Substitutions in a minibinder against a Bacteroidales leucine-rich repeat protein

The target was a leucine-rich repeat domain-containing protein from Bacteroidales. Its site comprised several strands and neighbouring loops, mixing hydrophobic, polar and charged side chains, and faced the first two helices of a 71-residue minibinder.

Target sequence: MKKTLLVIFITLFSCLYLFSQNEVITEEPPSLRPLLVDTTDCCVDCAMEMQFQSIEKALANKENVHCLVLSFSSPKYTAIPKEVAQFQHLTCLDISFNRVAVIPEEILQCQQLYCLDLSGNHYLQDLPKFLKQLPNLKVIRLLDMTLWSSAKKQQLKKDFEGIYLEFE

Starting binder: SMTKKEKTIKHINYARRNLNRPKARGAPLEDFINLLGFVLRLKEKNTVDSPEVDRLFKDLIDAIIEAIKKF

Predicted starting complex, target first:
């Protein structure tokens, strides 16, 4: 009885949620709205079973890793880990508020990577141009890059045409 | 397409999610100090005149300070 009521409630809530989206002008398929959604939050669209918060757990479950959230890690990452190359389904990497100074070319193995969050990595001195080789990369979040001048940010926008660089 | 208010709320929510991650993992004091610094700089640059945004900033800052007090 209790399980039956819970299943009914979840089903009705899901239907009401979908119905509500149908009455809203902004109800678009996820593939048509990724730029709007992803410019608001890099890893928000991941189902919980596809989101991982540690490299160790992600490596134990490589085939299901779509979102890797390593923000505010302890100890701090000084580089994007080369192990990300093993996550062939990775669409979102959040490594914000670490000490990343090096982005390894191994990230190019993540062919489905759509959004990269590098916000608050104050030791990162540049954004390597090889990131433009990622065929699906559309958003790089760069909030709180306090040591980067306005001139540097403008030059990066020109260098990375076709990728949205979110500085603010 | 996105208003300044919506973008500001987006950034507040982003910071709130990051607050939950460090807190859940037993994060060191440094992480909460850094997050507070980010939120205070975000608030300093805010140009949206909205009681809702003001309340969201206050609630977030208070929550970060409460996390810091536990050290």
């Amino acid at each position: 009885m209790k399980k039956t009521l819970l299943v009914i409630f979840i089903t009705l809530f899901s239907c009401l949620y979908l119905f509500s989206q149908n009455e809203v002008i902004t109800e678009e398929p996820p593939s048509l709205r990724p730029l709007l959604v992803d410019t608001t939050d890099c890893c928000v669209d991941c189902a919980m079973e596809m989101q991982f918060q540690s490299i160790e757990k992600a490596l134990a479950n490589k085939e299901n890793v779509h979102c890797l959230v390593l923000s505010f890690s302890s100890p701090k990452y000084t580089a994007i880990p080369k192990e990300v190359a093993q996550f062939q389904h990775l669409t979102c990497l959040d490594i914000s508020f670490n000490r990343v100074a090096v982005i390894p070319e191994e990230i190019l193995q993540c062919q489905q990577l759509y959004c990269l969050d590098l916000s608050g990595n104050h030791y990162l001195q540049d954004l390597p141009k090889f990131l433009k080789q990622l065929p699906n990369l559309k958003v790089i979040r760069l909030l709180d890059m306090t040591l980067w001048s306005s001139a540097k940010k403008q030059q990066l926008k020109k260098d990375f045409e076709g990728i949205y660089l979110e500085f603010e | 397409s996105m208003t300044k208010k919506e973008k500001t709320i987006k950034h507040i929510n982003y910071a709130r999610r990051n607050l939950n991650r460090p807190k859940a993992r037993g994060a060191p004091l440094e992480d909460f100090i850094n997050l507070l610094g980010f939120v205070l700089r975000l608030k300093e640059k805010n140009t949206v005149d909205s009681p809702e945004v003001d309340r969201l900033f206050k609630d977030l800052i208070d929550a970060i300070i409460e996390a810091i007090k536990k050290f």

All structures and changes in binding described here were predicted, and none was measured. Each step altered the template, the best design up to that point, and was compared with it. Substitutions came in pairs, so neither member could be judged alone. Residues belong to the binder unless assigned to the target.

Binding was first evaluated for Y14→H/R21→K, which was predicted to hurt it severely. In helix 1, Y14 had hydrogen-bonded to target S96 and D117 and rested on target L143, while R21 lay against target V69. The variant could not be placed reliably, perhaps because histidine lacks the reach of the tyrosine hydroxyl.

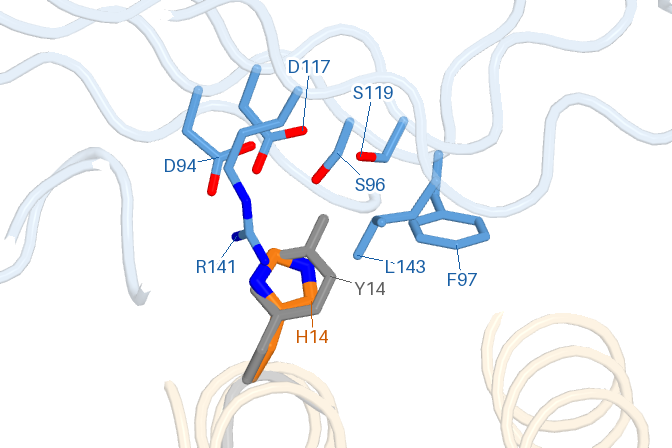
Y14→H near target S96, D117 and L143, with the old side chain gray, the new one orange and the target's residues blue. Only one of the repeated predictions is pictured each time, with dashes for its possible hydrogen bonds; the text goes by what most predictions agree on, which may be fewer bonds.

Under K10→R/N18→I, predicted affinity rose sharply. R10 kept the lysine's salt bridge to target E166 and added another to target D41, plausibly because its broad guanidinium group can serve two carboxylates. I18 gave up the asparagine's hydrogen bond to target S71 but packed against target F97 as well as F72. The binder shifted, and R21 gained hydrogen bonds to target Q53 and the backbone of target V69. This variant became the template.

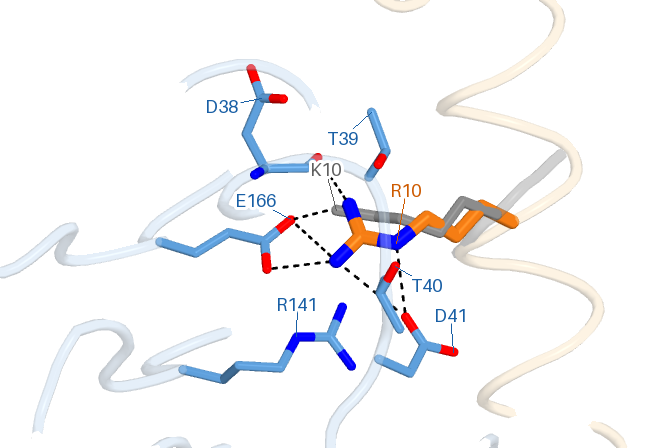
K10→R near target D38, D41, R141 and E166.

Modelled binding after K23→D/F38→N deteriorated greatly, and no dependable complex emerged. K23 had bonded to the backbone of target Q53, and F38, in helix 2, had covered target F97, L143 and D144. A small polar amide would probably leave that largely hydrophobic patch unfilled.

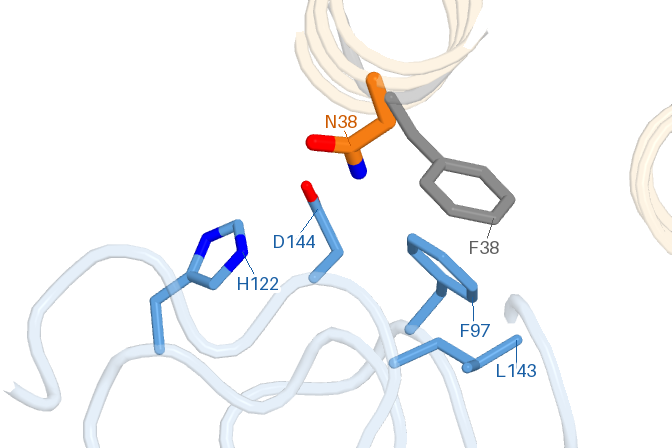
F38→N near target F97, L143 and D144.

Variant L35→R/F38→W behaved as a badly compromised binder in the prediction. L35 had lain against target F72, and the variant's placement was uncertain. Arginine may have suited that ring poorly, or tryptophan may have been too bulky for the space F38 occupied.

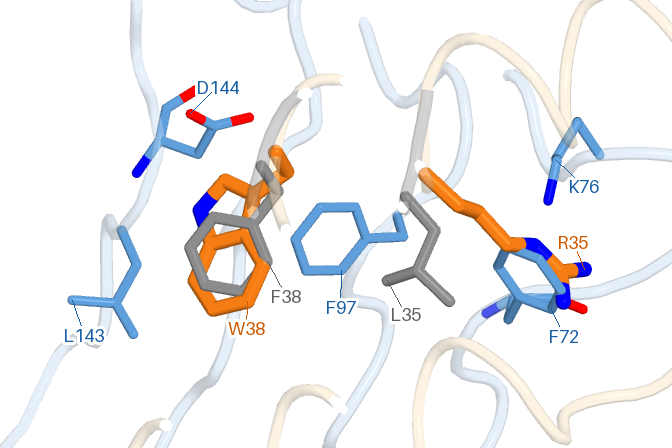
F38→W and L35→R near target F72, F97 and L143.

The pair I18→L/K23→L was predicted to help binding. L18 retained both target phenylalanines, F72 and F97, while L23 lost the backbone bond to target Q53. H11 gained a hydrogen bond to target E166, and Y14 exchanged target S96 for S119. Leucine fits helices better than β-branched isoleucine, which may have contributed. Both substitutions were carried forward.

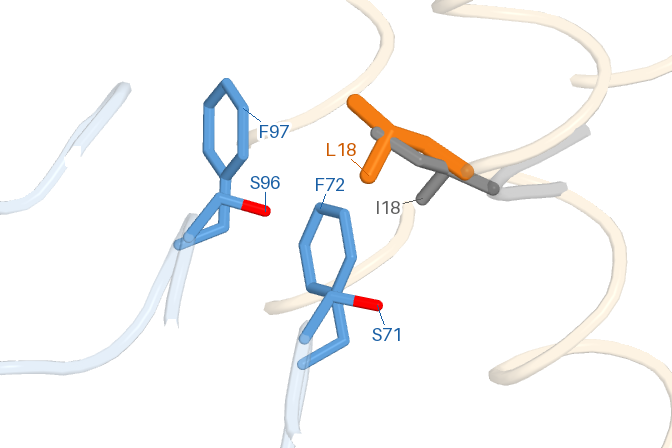
I18→L near target F72 and F97.

With R10→Y/L56→V, computed affinity fell steeply. Y10 hydrogen-bonded to target R141 but lacked the arginine's salt bridges to target D41 and E166. Position 56, in helix 3, made no lasting contact with either side chain, so the lost charge was the likelier cause.

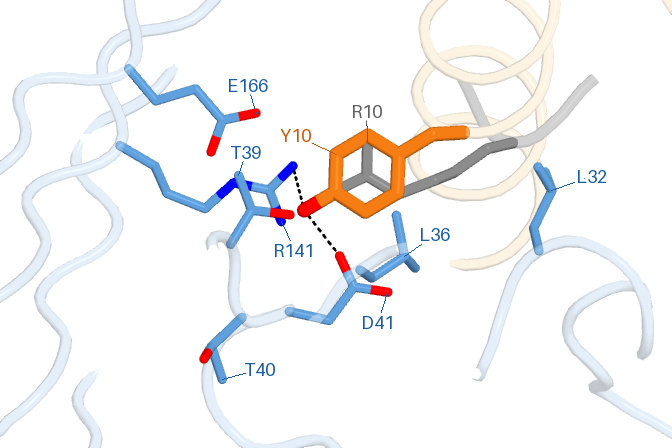
R10→Y near target D41, R141 and E166.

Predicted binding after R10→K/L18→H was also much poorer. K10 bridged target D38 and E166 but not D41, and lacked the arginine's backbone hydrogen bonds. H18 stayed against target F72 and F97 and bonded to target S96, yet the binder moved and R21 lost target Q53. Positive charge alone may have been insufficient at position 10.

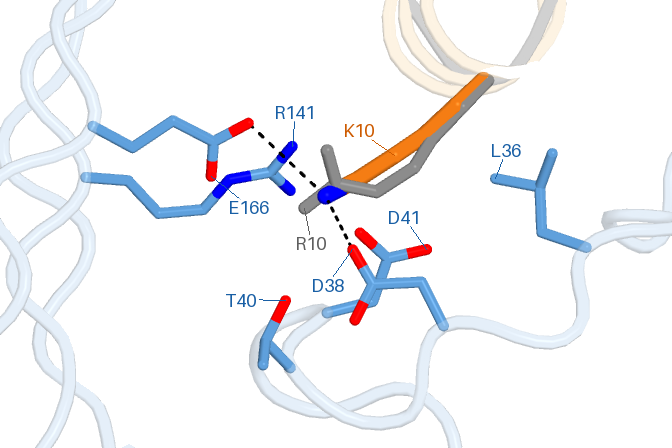
R10→K near target D38, D41 and E166.

Variant S1→H/R41→K was modelled as a weaker binder. Position 1 only grazed target L35 before and after, and K41, in helix 2, preserved the salt bridge to target D144 and the packing against target T146. The contacts did not explain the loss.

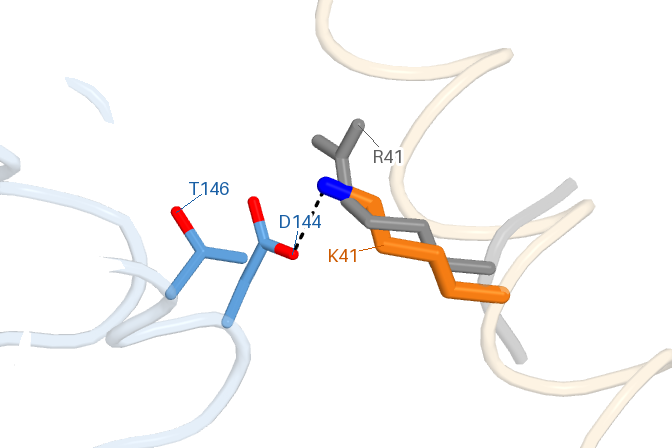
R41→K near target D144 and T146.

Evaluation of D31→W/R55→S indicated great harm to predicted binding, with no trustworthy placement. R55, in helix 3, had no persistent target contact, whereas D31, in helix 2, had touched target F72 and paired with target K76. Tryptophan removed that charge and may have crowded the site.

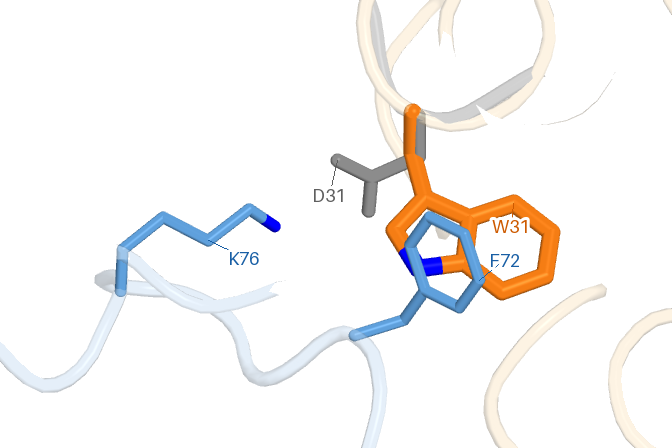
D31→W near target F72 and K76.

Under I9→L/D31→L, expected affinity dropped markedly. L9 found a new contact with target L36, and L31 still touched target F72, but the salt bridge to target K76 was gone. The binder shifted, and R10 traded target D41 for D38. Hydrophobic packing apparently did not replace the ion pair at position 31.

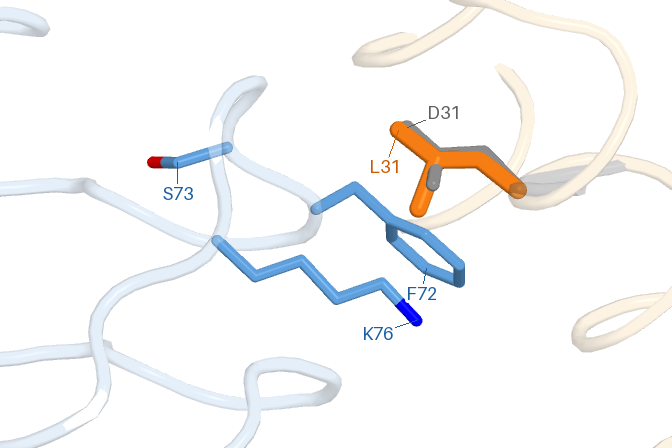
D31→L near target F72, S73 and K76.

Computed binding after K7→N/R41→Y deteriorated. K7 had hydrogen-bonded to the backbone of target E168, which the shorter asparagine scarcely reached. Y41 lost both target D144 and T146, and the binder moved. Removing either long, basic side chain could have accounted for the decline.

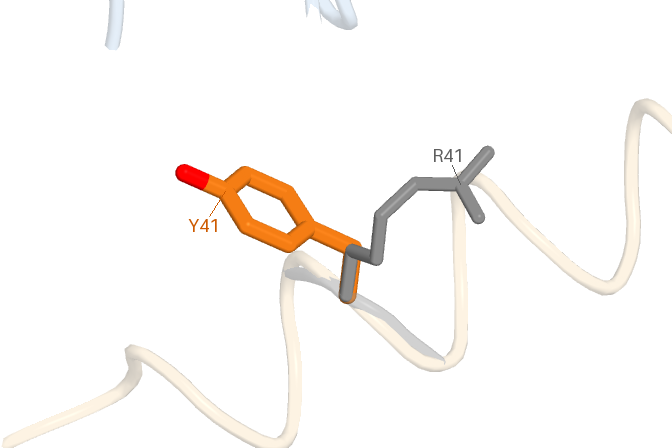
R41→Y, with no target residue close enough to be drawn.

Variant E30→Q/E52→F behaved as a poorer binder in the model. Neutral Q30, in helix 2, lost the glutamate's salt bridge to target R99. F52, in helix 3, made new contacts with target E23 and V24 as the binder shifted, but these seemingly did not compensate.

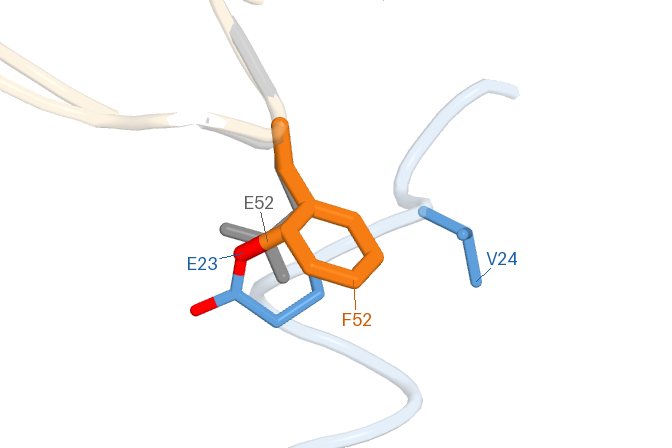
E52→F near target E23 and V24.

Binding was next evaluated for Y14→D/D31→Y, which was predicted to impair it heavily and gave no credible complex. Y14 had bonded to target D117 and S119 and packed against target R141 and L143. Aspartate would remove the ring and bring negative charge near target D117, while Y31 could not form a salt bridge with target K76.

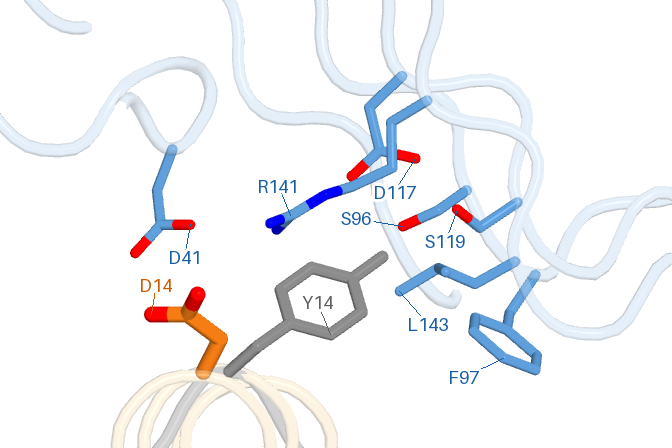
Y14→D near target D117, S119, R141 and L143.

With R17→V/R21→H, modelled affinity moved far downward. V17 lost the salt bridge to target D41 and the contact with target V44. H21 touched target V69 and bonded to target S71, but lacked the arginine's bonds to target Q53. Both replacements were probably too short to reproduce the original interactions.

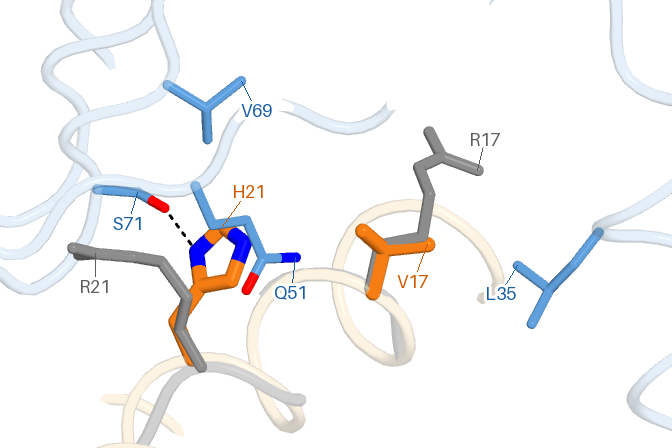
R21→H and R17→V near target Q51, V69 and S71.

Predicted binding after P22→K/L35→N worsened greatly. K22 packed against target F72 as the proline had, but N35 only brushed the ring that leucine had covered. Despite new hydrogen bonds from R21 and R25 to target S71, a less hydrophobic surround for target F72 appeared costly.

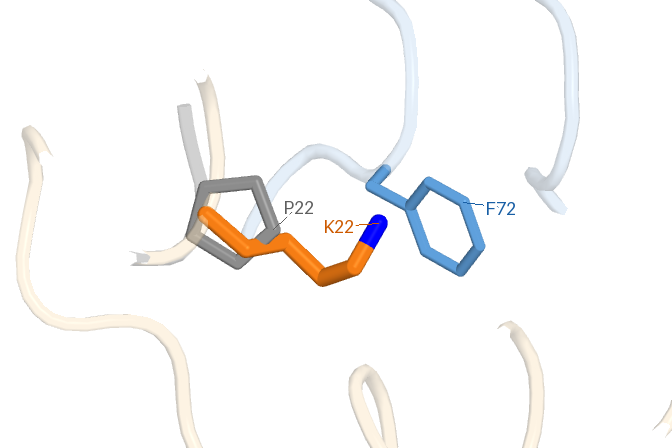
P22→K near target F72.

Variant L18→K/R41→Y was computed to be a far weaker binder. K18 formed salt bridges with target D94 and D117 and bonded to target S96, but abandoned target F72 and F97 as the binder shifted. Y41 again lost target D144 and T146. The new ion pairs may not have repaid the lost packing and the cost of stripping water from lysine.

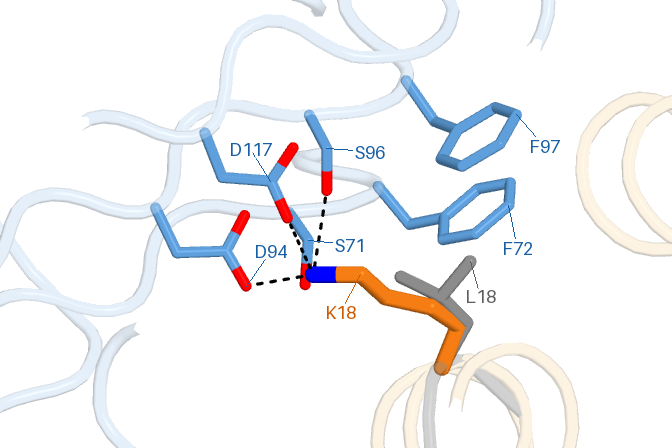
L18→K near target F72, D94, F97 and D117.

The combination P22→L/N34→E was predicted to improve binding. L22 kept the contact with target F72 and, unlike proline, could donate a backbone hydrogen bond within helix 1. N34, in helix 2, had only skimmed target F72, whereas E34 packed against target F72 and F97 and formed a salt bridge with target R99. In the shifted complex, Y14 regained target S96 and F97. This variant became the template.

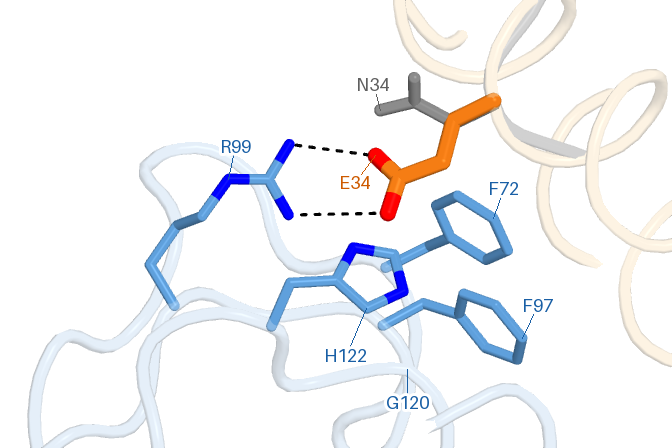
N34→E near target F72, F97 and R99.

Under N13→R/L18→H, predicted affinity remained about the same. R13 made no stable contact where asparagine had grazed target L32, and H18 retained target F72 and F97. This tolerance of histidine suggested that R10→K had driven the earlier loss with H18, although the templates differed.

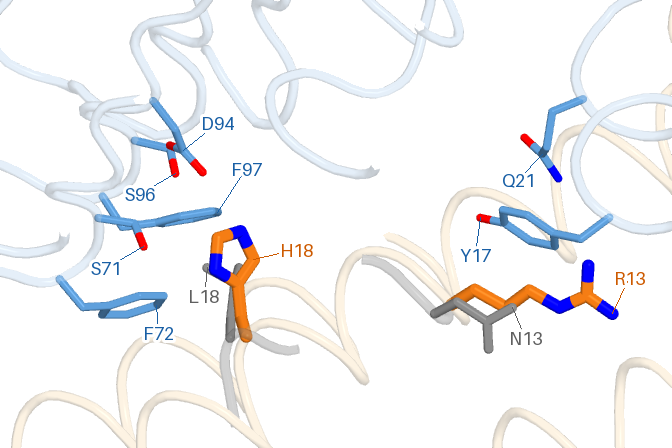
L18→H and N13→R near target S71, F72 and F97.

The best design overall carried K10→R/N18→L/P22→L/K23→L/N34→E. It was predicted to bind far better than the starting binder, and its interface was modelled with confidence.

Final binder: SMTKKEKTIRHINYARRLLNRLLARGAPLEDFIELLGFVLRLKEKNTVDSPEVDRLFKDLIDAIIEAIKKF

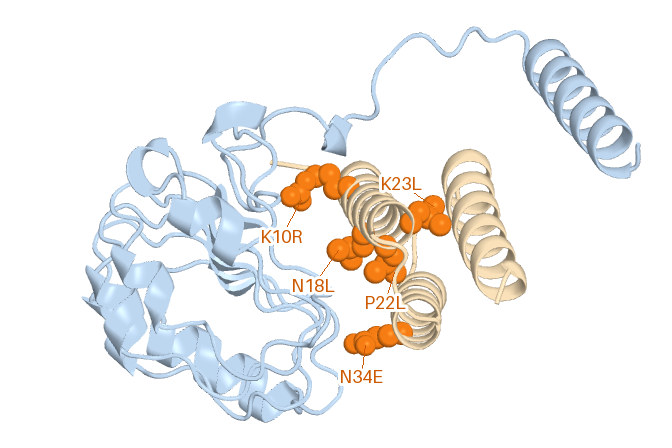
The whole final complex, with the target pale blue, the binder pale orange and side chains that differ from the start as orange spheres.

The predictions favored a hydrophobic centre around target F72, F97 and L143, supplied by L18, L22, L35 and F38. Position 18 accepted leucine, isoleucine or, in one setting, histidine, each touching both phenylalanines. Tyrosine was favored at position 14, where it combined ring packing with hydrogen bonds to target S96 and D117. Around this centre, the preferred design offered arginines at 10 and 17 for target D41, at 21 for target Q53 and S71, and at 41 for target D144, with K7 and H11 reaching target E168 and E166. Acidic residues at 31 and 34 met target K76 and R99.

Within the limits of paired substitutions, the predictions argued against replacing Y14 or F38, placing polar side chains at 35 or lysine at 18, removing the acids at 30 or 31, and exchanging the interface arginines, even for lysine.